Tuning an antibody Fv against LSm6

The target was U6 snRNA-associated Sm-like protein LSm6: MSEAESLDRIDPSKFLGGIIGSSVKVKLHNGVEYQGDLQTIDGYMNVALENGKEVIDNKVTKHYGDVFLRGNNVLYISEN

The starting binder was this antibody Fv: VH: EVTLKESGPALVKPTQTLTLTCTFSGFSLSDKGNTVGWIRQPPGKALEWLANIYYRDFKVYNPSLKNRLTISKDTSKNQVVLTMTNMDPVDTATYYCARLYLYYFDVWGQGTMVTVSS VL: DIQMTQSPSSLSASVGDRVTITCLASEDIYGWLAWYQQKPGKAPKLLIYAASNLYSGVPSRFSGSGSGTDYTLTISSLQPEDFATYYCQQNAGFTFTFGGGTKVEIK

Computed backbone of the complex, before any changes:
Amino acid sequence: MSEAESLDRIDPSKFLGGIIGSSVKVKLHNGVEYQGDLQTIDGYMNVALENGKEVIDNKVTKHYGDVFLRGNNVLYISEN
Amino acid sequence: EVTLKESGPALVKPTQTLTLTCTFSGFSLSDKGNTVGWIRQPPGKALEWLANIYYRDFKVYNPSLKNRLTISKDTSKNQVVLTMTNMDPVDTATYYCARLYLYYFDVWGQGTMVTVSS
Amino acid sequence: DIQMTQSPSSLSASVGDRVTITCLASEDIYGWLAWYQQKPGKAPKLLIYAASNLYSGVPSRFSGSGSGTDYTLTISSLQPEDFATYYCQQNAGFTFTFGGGTKVEIK
């Protein structure tokens, strides 16, 4: 394990802060995915996206503007 | 160098609306990870967080005050404006604006004292 | 709504003393906690972020620890410039909460 990976696991706010403003994928427990620009995220995984879109089976099914996702529905977040 | 400065009236009458302006330099609210927040402190009392406005206009308010607060920004002027309605003597405090970089208030303005009295 | 209970509200100490200040959160904040120092008539300054990380320029005599709901700021050897009021602040949720503060005074 690299030193950088160890530091990221110790400070999750640094990891989450580092992806603010990035294009991200947010996967929900129900299998639905949202893609958009990460405006901010809190320690409970509540997510605010800009230019958000709903993606199902790798196809965009809806376009939103601002999207708010409740953290208890979030399975994971990753950069595109 | 990052700086912030609060401006507004030093004296407000009860029931009036307070408007405070935060003018900052050394960063832009267009830059990811930069947020401006407002915090107040009654004389001799604890800090109380009021509101944040994020770099792309997401806004969060203190739940106990949300019906009285409005935060807005003018990115071209490097300004954030806080409005608080229905002022009361208990709202007498020093009001600070501060940069929230990623998740922490790392640079604060000097504060402006606002007195609410007849 | 996460409440922060800070203790003690004040303490008296001598230069060289070890000082410990405690914050209790009303629910788990997963280390999402900052410590600020405020001297009279001045704005607060950030000391510790993410519970245990020193902010740039902060002397190493300051340390933060804790997890879950229980967090501690320690000053290992109090210096004259450390007489101030200290605040904890949770930022685990989008809405932030400060503790009530701890005033550290000269004995």

H: and L: mark heavy- and light-chain residues, and unprefixed residues belong to the target. Numbering is sequential along each chain. All structures and effects on binding were computed predictions, not measurements.

The site spanned a helix (Pro12 to Gly17), neighboring strands (including Leu38 to Asp42) and the Gly43–Tyr44 loop. CDR-H2 lay against the strands, CDR-H3 reached the helix, and the light chain surrounded the loop. Each variant was made from the best design so far, called the template.

1. Carrying H:Y55R/H:Y103Q/L:W32S, the binder was predicted to bind far worse than the template. The changes removed three aromatic side chains that had covered the helix, Ile20 and Gln39. No reliable pose emerged, so their effects could not be separated.

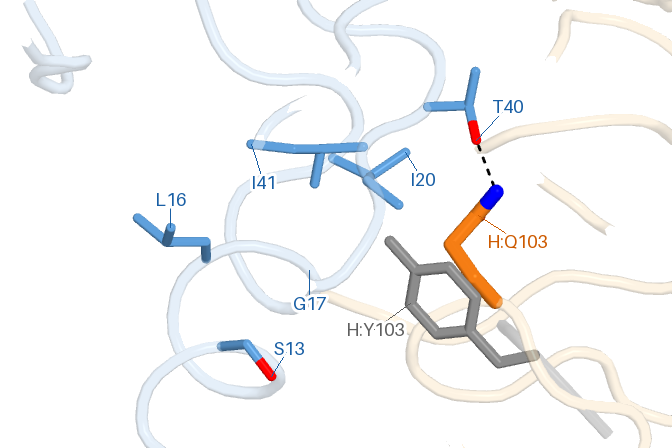
H:Y103Q near Leu16, Ile20 and Ile41, with the old side chain gray, the new one orange and target residues blue. These views use one predicted model apiece and draw its polar contacts as dashes; the description keeps to bonds found in a majority of the models.

2. With the template as the baseline, H:F58K/H:Y103R/L:A50L lowered predicted affinity. H:Arg103 kept the hydrogen bond to the Ile41 backbone but left Leu16 and Ile20, while H:Lys58 lost Gln39 and Ala48. New contacts, including L:Leu50 against Pro12, apparently could not replace the aromatic packing.

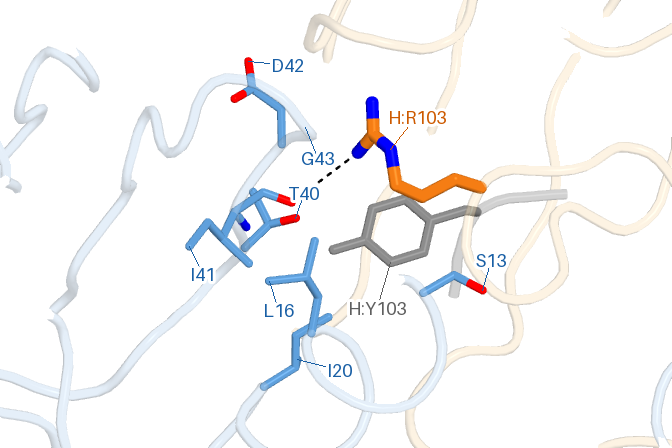
H:Y103R near Leu16, Ile20, Ile41 and Asp42.

3. Of the template and the H:K32Q/H:Y103E/L:Y30R variant, the better predicted binder was the template, by far. The variant could not be placed with confidence. One plausible cost was a carboxylate where H:Tyr103 had met the nonpolar Leu16, Ile20 and Ile41.

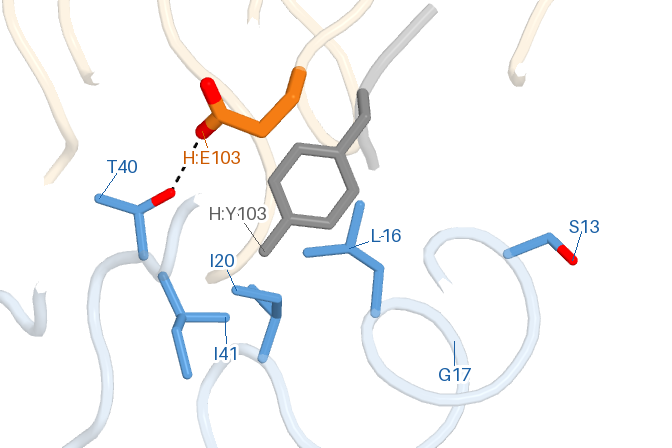
H:Y103E near Leu16, Ile20 and Ile41.

4. With H:F58I/L:W32M, the binder was expected to bind far worse than the template. H:Phe58 had rested on Gln39, Thr40 and Ala48, and L:Trp32 on the helix. Both replacements were hydrophobic, hinting that ring shape mattered, though the new pose was uncertain.

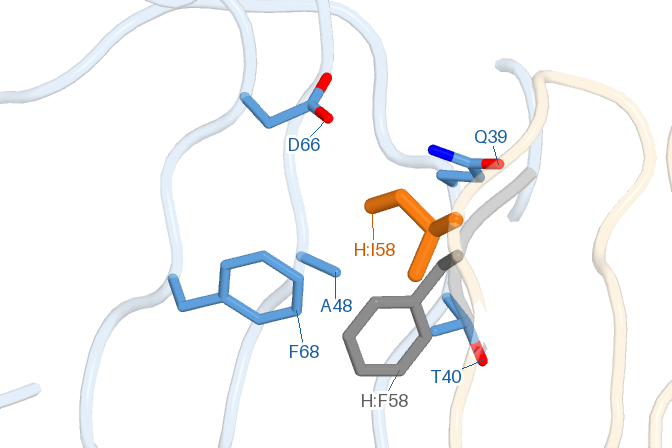
H:F58I near Gln39, Thr40 and Ala48.

5. Relative to the template, L:F94V sharply lowered predicted affinity. L:Phe94 had touched Thr40, Ile41, Asp42, Asn46 and Phe68. This change alone left no convincing complex, probably because the short, branched valine could not span that patch.

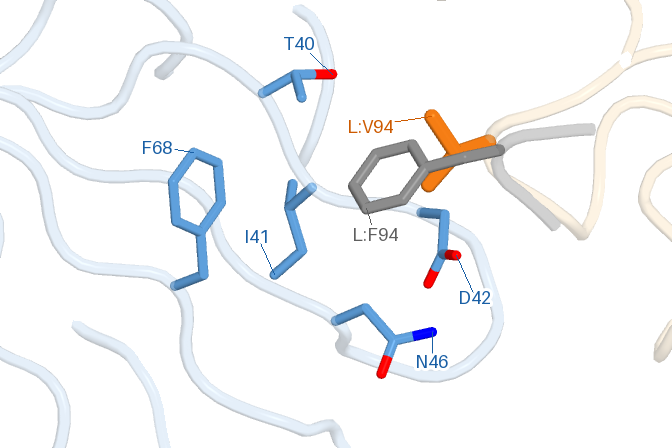
L:F94V near Thr40, Asp42, Asn46 and Phe68.

6. Between the template and the L:W32Q variant, the prediction strongly favored the template. The indole had bridged Pro12, Ser13, Leu16 and Gly43. Flexible, polar glutamine presumably could not supply such a broad surface, although there was no dependable pose to inspect.

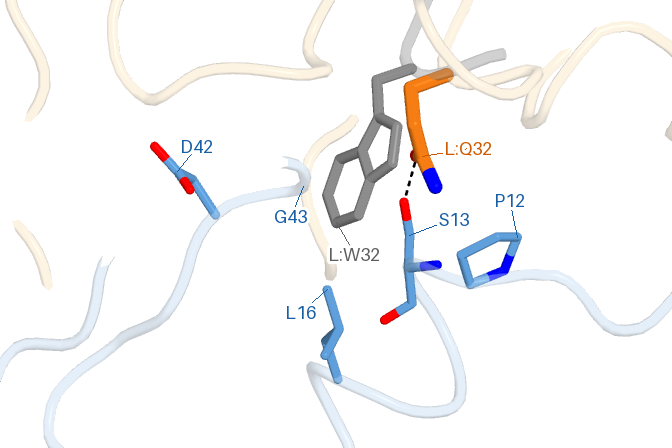
L:W32Q near Pro12, Ser13, Leu16 and Gly43.

7. Carrying H:K32R/H:R56K/H:Y103F, the binder was predicted to bind like the template, which was retained. H:Phe103 preserved the ring packing without the hydrogen bond to Ile41, and H:Lys56 lost the salt bridge to Glu50. A new hydrogen bond from H:Arg32 to the Ile20 backbone may have compensated.

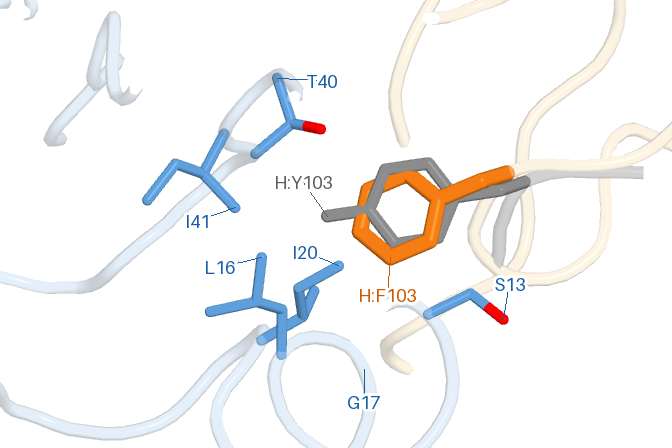
H:Y103F near Leu16, Gly17, Ile20 and Ile41.

8. Compared with the template, L:A92N greatly reduced computed affinity. L:Ala92 had sat against Tyr44, its backbone hydrogen-bonded to that of Gly43. The variant's placement was unresolved, but such a close approach may have left no room for asparagine.

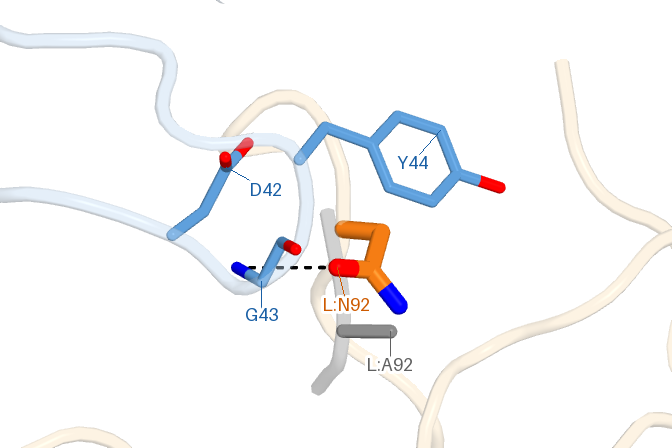
L:A92N near Asp42, Gly43 and Tyr44.

9. Of the template and the H:R56H/L:I29W variant, the template was much the better modelled binder. The arginine that paired with Glu50 was gone, and a bulky tryptophan replaced a residue that had only grazed Tyr44. That bulk may have distorted CDR-L1, but no trustworthy pose was available to confirm it.

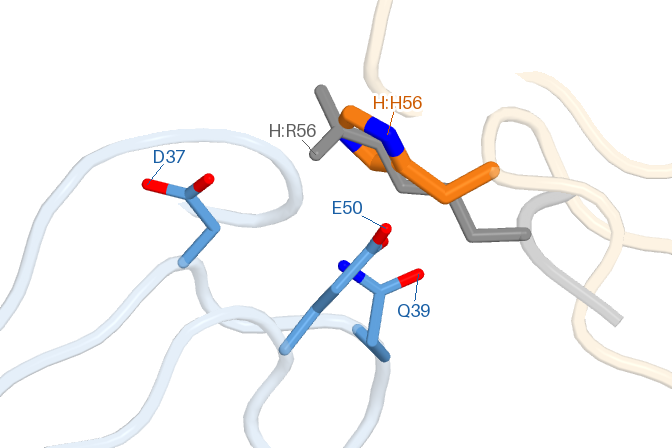
H:R56H near Asp37, Gln39 and Glu50.

10. With H:D57G/L:Y30I, the binder was predicted to bind better, and it became the template. L:Ile30 kept the tyrosine's contact with Tyr44 and added Gly43, suggesting a closer fit to the loop. H:Gly57 merely brushed Gln39, as the aspartate had, but may have eased the CDR-H2 turn. Either change could have been responsible.

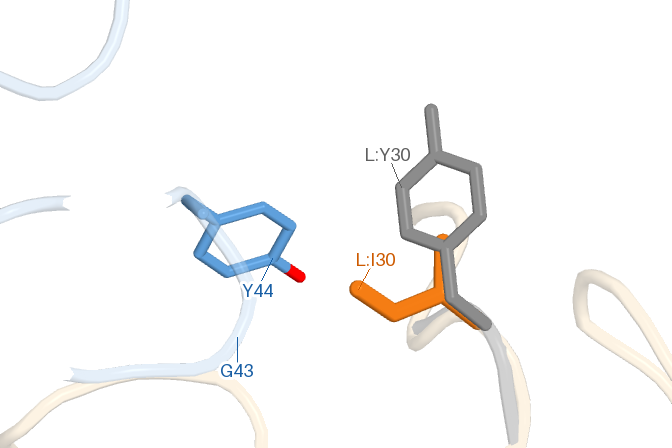
L:Y30I near Gly43 and Tyr44.

11. Against the new template, H:Y54H/H:Y103W/L:W32V lowered expected affinity steeply. The original rings had contacted Thr40, Ile41 and the helix, and no clear binding mode remained. Losing L:Trp32 was a likely contributor, given variant 6, so this said little about the other two changes.

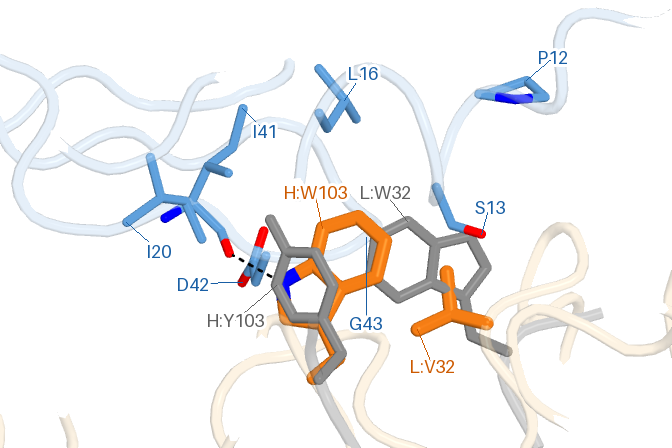
H:Y103W/L:W32V near Ser13, Leu16, Ile41 and Gly43.

12. Between the template and the H:Y55W variant, the better predicted binder was the variant, which was carried forward. In the template, H:Tyr55 had only skimmed Ile20, Gly21, Leu38 and Gln39. Tryptophan packed against Ile20, Gly21 and Gln39 and hydrogen-bonded to the Gln39 backbone, probably helped by its larger ring and NH donor. Nearby, H:Tyr54 gained contact with Gln39, and H:Phe58 with Phe68.

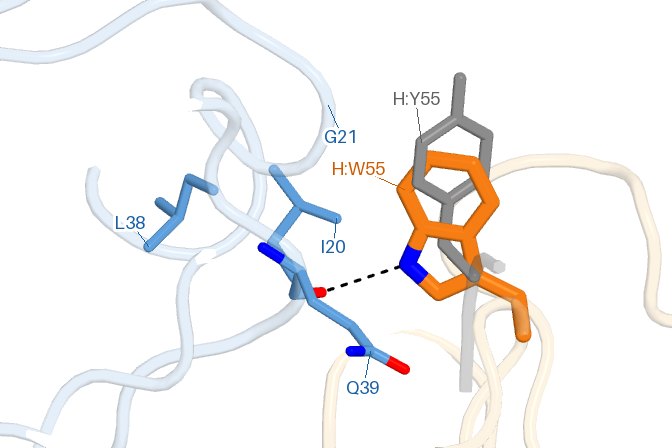
H:Y55W near Ile20, Gly21, Leu38 and Gln39.

13. Carrying H:F58L/L:D28P, the binder was modelled as binding far worse than the template. Both positions kept their backbone hydrogen bonds, but H:Leu58 lost the ring's packing across Gln39, Thr40, Ala48 and Phe68. L:Ile30 also slipped off Tyr44, so the cost may have come from both chains.

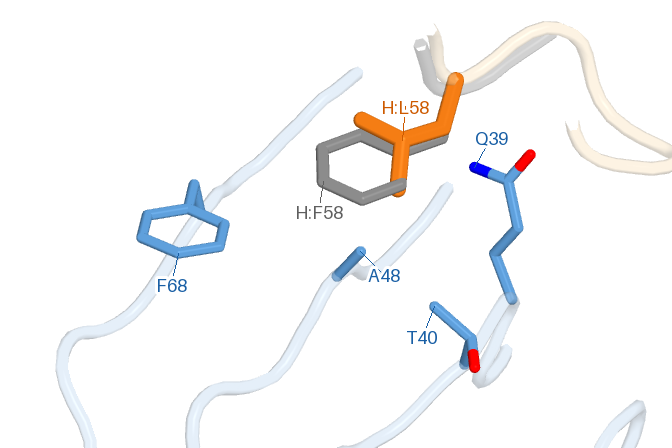
H:F58L near Gln39, Thr40, Ala48 and Phe68.

14. With the template as the baseline, H:L100A/L:S52D/L:G93S raised predicted affinity, and all three changes were kept. L:Asp52 formed a salt bridge with Arg9, where serine had made no lasting contact. L:Ser93 settled against Tyr44, which glycine had hardly reached. H:Ala100, like the leucine, had no consistent target contact, and H:Lys32 lost Ile20. The light-chain contacts offered a plausible explanation, though no change was tested alone.

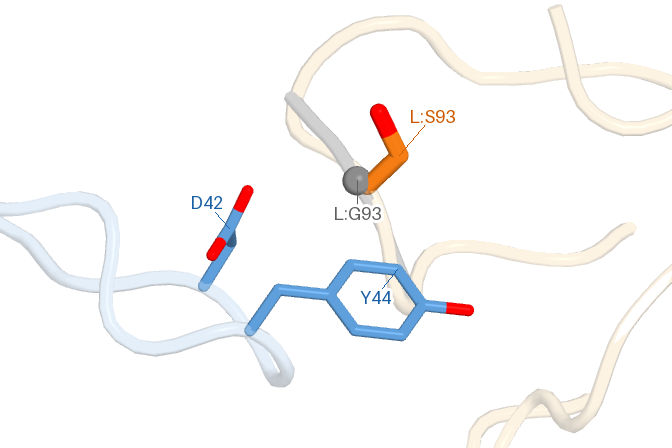
L:G93S near Asp42 and Tyr44.

15. Of the template and the L:Y49H variant, neither was the clearly better predicted binder, and the template stayed. Histidine gave up the tyrosine's packing on Lys14 for a glancing contact with Asp11, while H:Tyr104 lost its hold on Ser13. These contacts seemed dispensable here.

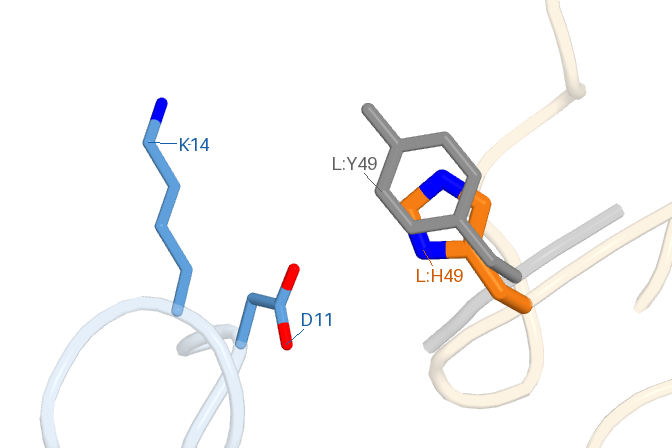
L:Y49H near Asp11 and Lys14.

16. With H:R56S/L:F94Y, the binder was expected to bind far worse than the template. H:Ser56 still hydrogen-bonded to Gln39 but lost the Glu50 salt bridge, and the backbone bonds from H:Gly57 and H:Phe58 to Gln39 disappeared. L:Tyr94 kept its packing, trading a hydrogen bond with Asp42 for bonds to the Thr40 and Asn46 backbones. A loosened CDR-H2 seemed the likelier cause, though the added hydroxyl could also have hurt.

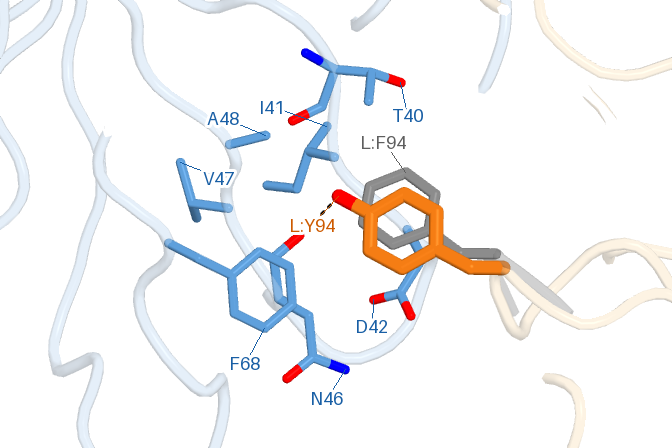
L:F94Y near Thr40, Asp42, Asn46 and Phe68.

17. Relative to the template, H:Y103H/L:I29Y/L:F94L cut computed affinity severely. The changes altered two rings that had met the strand around Ile41 and added bulk to CDR-L1. With the pose in doubt, the best clue was variant 5, which had also made L:Phe94 aliphatic.

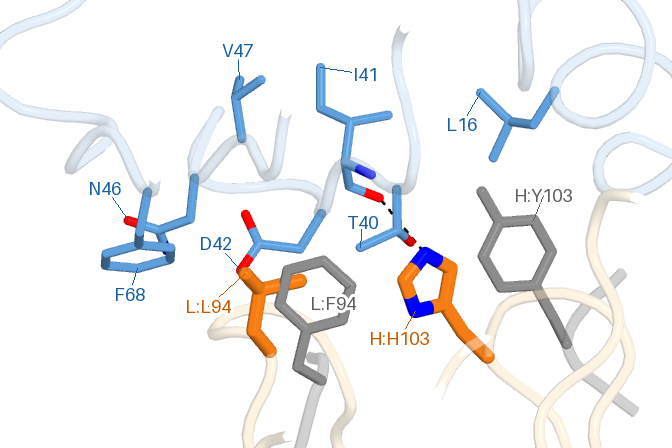
L:F94L/H:Y103H near Leu16, Thr40, Ile41 and Phe68.

18. Between the template and the L:W32F variant, the prediction favored neither, so the template stood. Phenylalanine held Pro12, Ser13 and Gly43 but lost Leu16 and Asp42, while L:Ile30 picked up Pro12. A smaller aromatic ring apparently sufficed where glutamine, in an earlier template, had not.

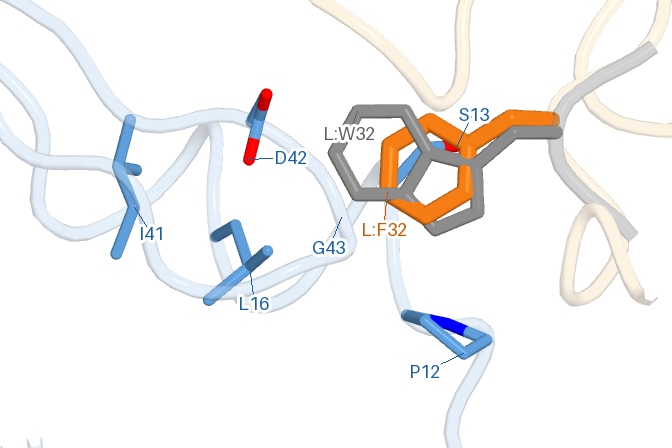
L:W32F near Pro12, Ser13, Leu16 and Gly43.

The best design was variant 14, which carried H:Y55W/H:D57G/H:L100A/L:Y30I/L:S52D/L:G93S. It had a confidently modelled interface and was predicted to bind far better than the starting Fv.

Its sequence was: VH: EVTLKESGPALVKPTQTLTLTCTFSGFSLSDKGNTVGWIRQPPGKALEWLANIYWRGFKVYNPSLKNRLTISKDTSKNQVVLTMTNMDPVDTATYYCARAYLYYFDVWGQGTMVTVSS VL: DIQMTQSPSSLSASVGDRVTITCLASEDIIGWLAWYQQKPGKAPKLLIYAADNLYSGVPSRFSGSGSGTDYTLTISSLQPEDFATYYCQQNASFTFTFGGGTKVEIK

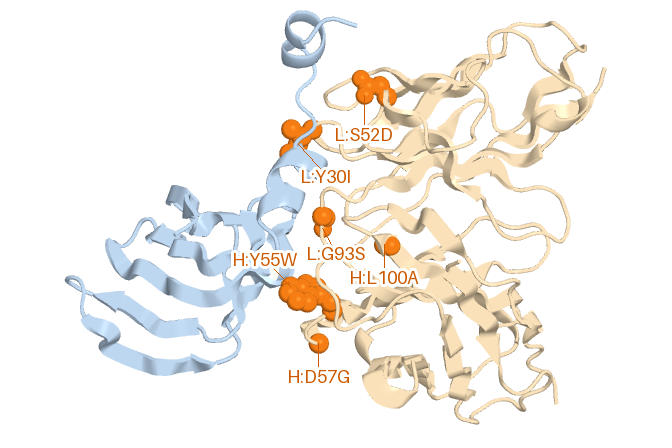
The final complex, with the target pale blue, the binder pale orange and side chains that differ from the start as orange spheres.

Against LSm6, the predictions favored an aromatic core: L:Phe94 and H:Phe58 on the strands, tryptophan or phenylalanine at L:32 on the helix, and tyrosine or perhaps phenylalanine at H:103 beside Ile41. Tryptophan at H:55, against Ile20, Gly21 and Gln39, was the only gain traced to a single change.

Around that core, they favored CDR-H2 backbone bonds to Gln39 and compact side chains at the Gly43–Tyr44 loop, namely L:Ile30, L:Ala92 and L:Ser93. Complementary charges also appeared useful, with aspartate at L:52 facing Arg9 and arginine, or possibly lysine, at H:56 facing Glu50.

The clearest things to avoid were valine at L:94, glutamine at L:32 and asparagine at L:92, each predicted to be very costly alone. Combined changes argued, less directly, against charge at H:103, nonaromatic residues at H:58, loss of the positive charge at H:56 and large rings at L:29.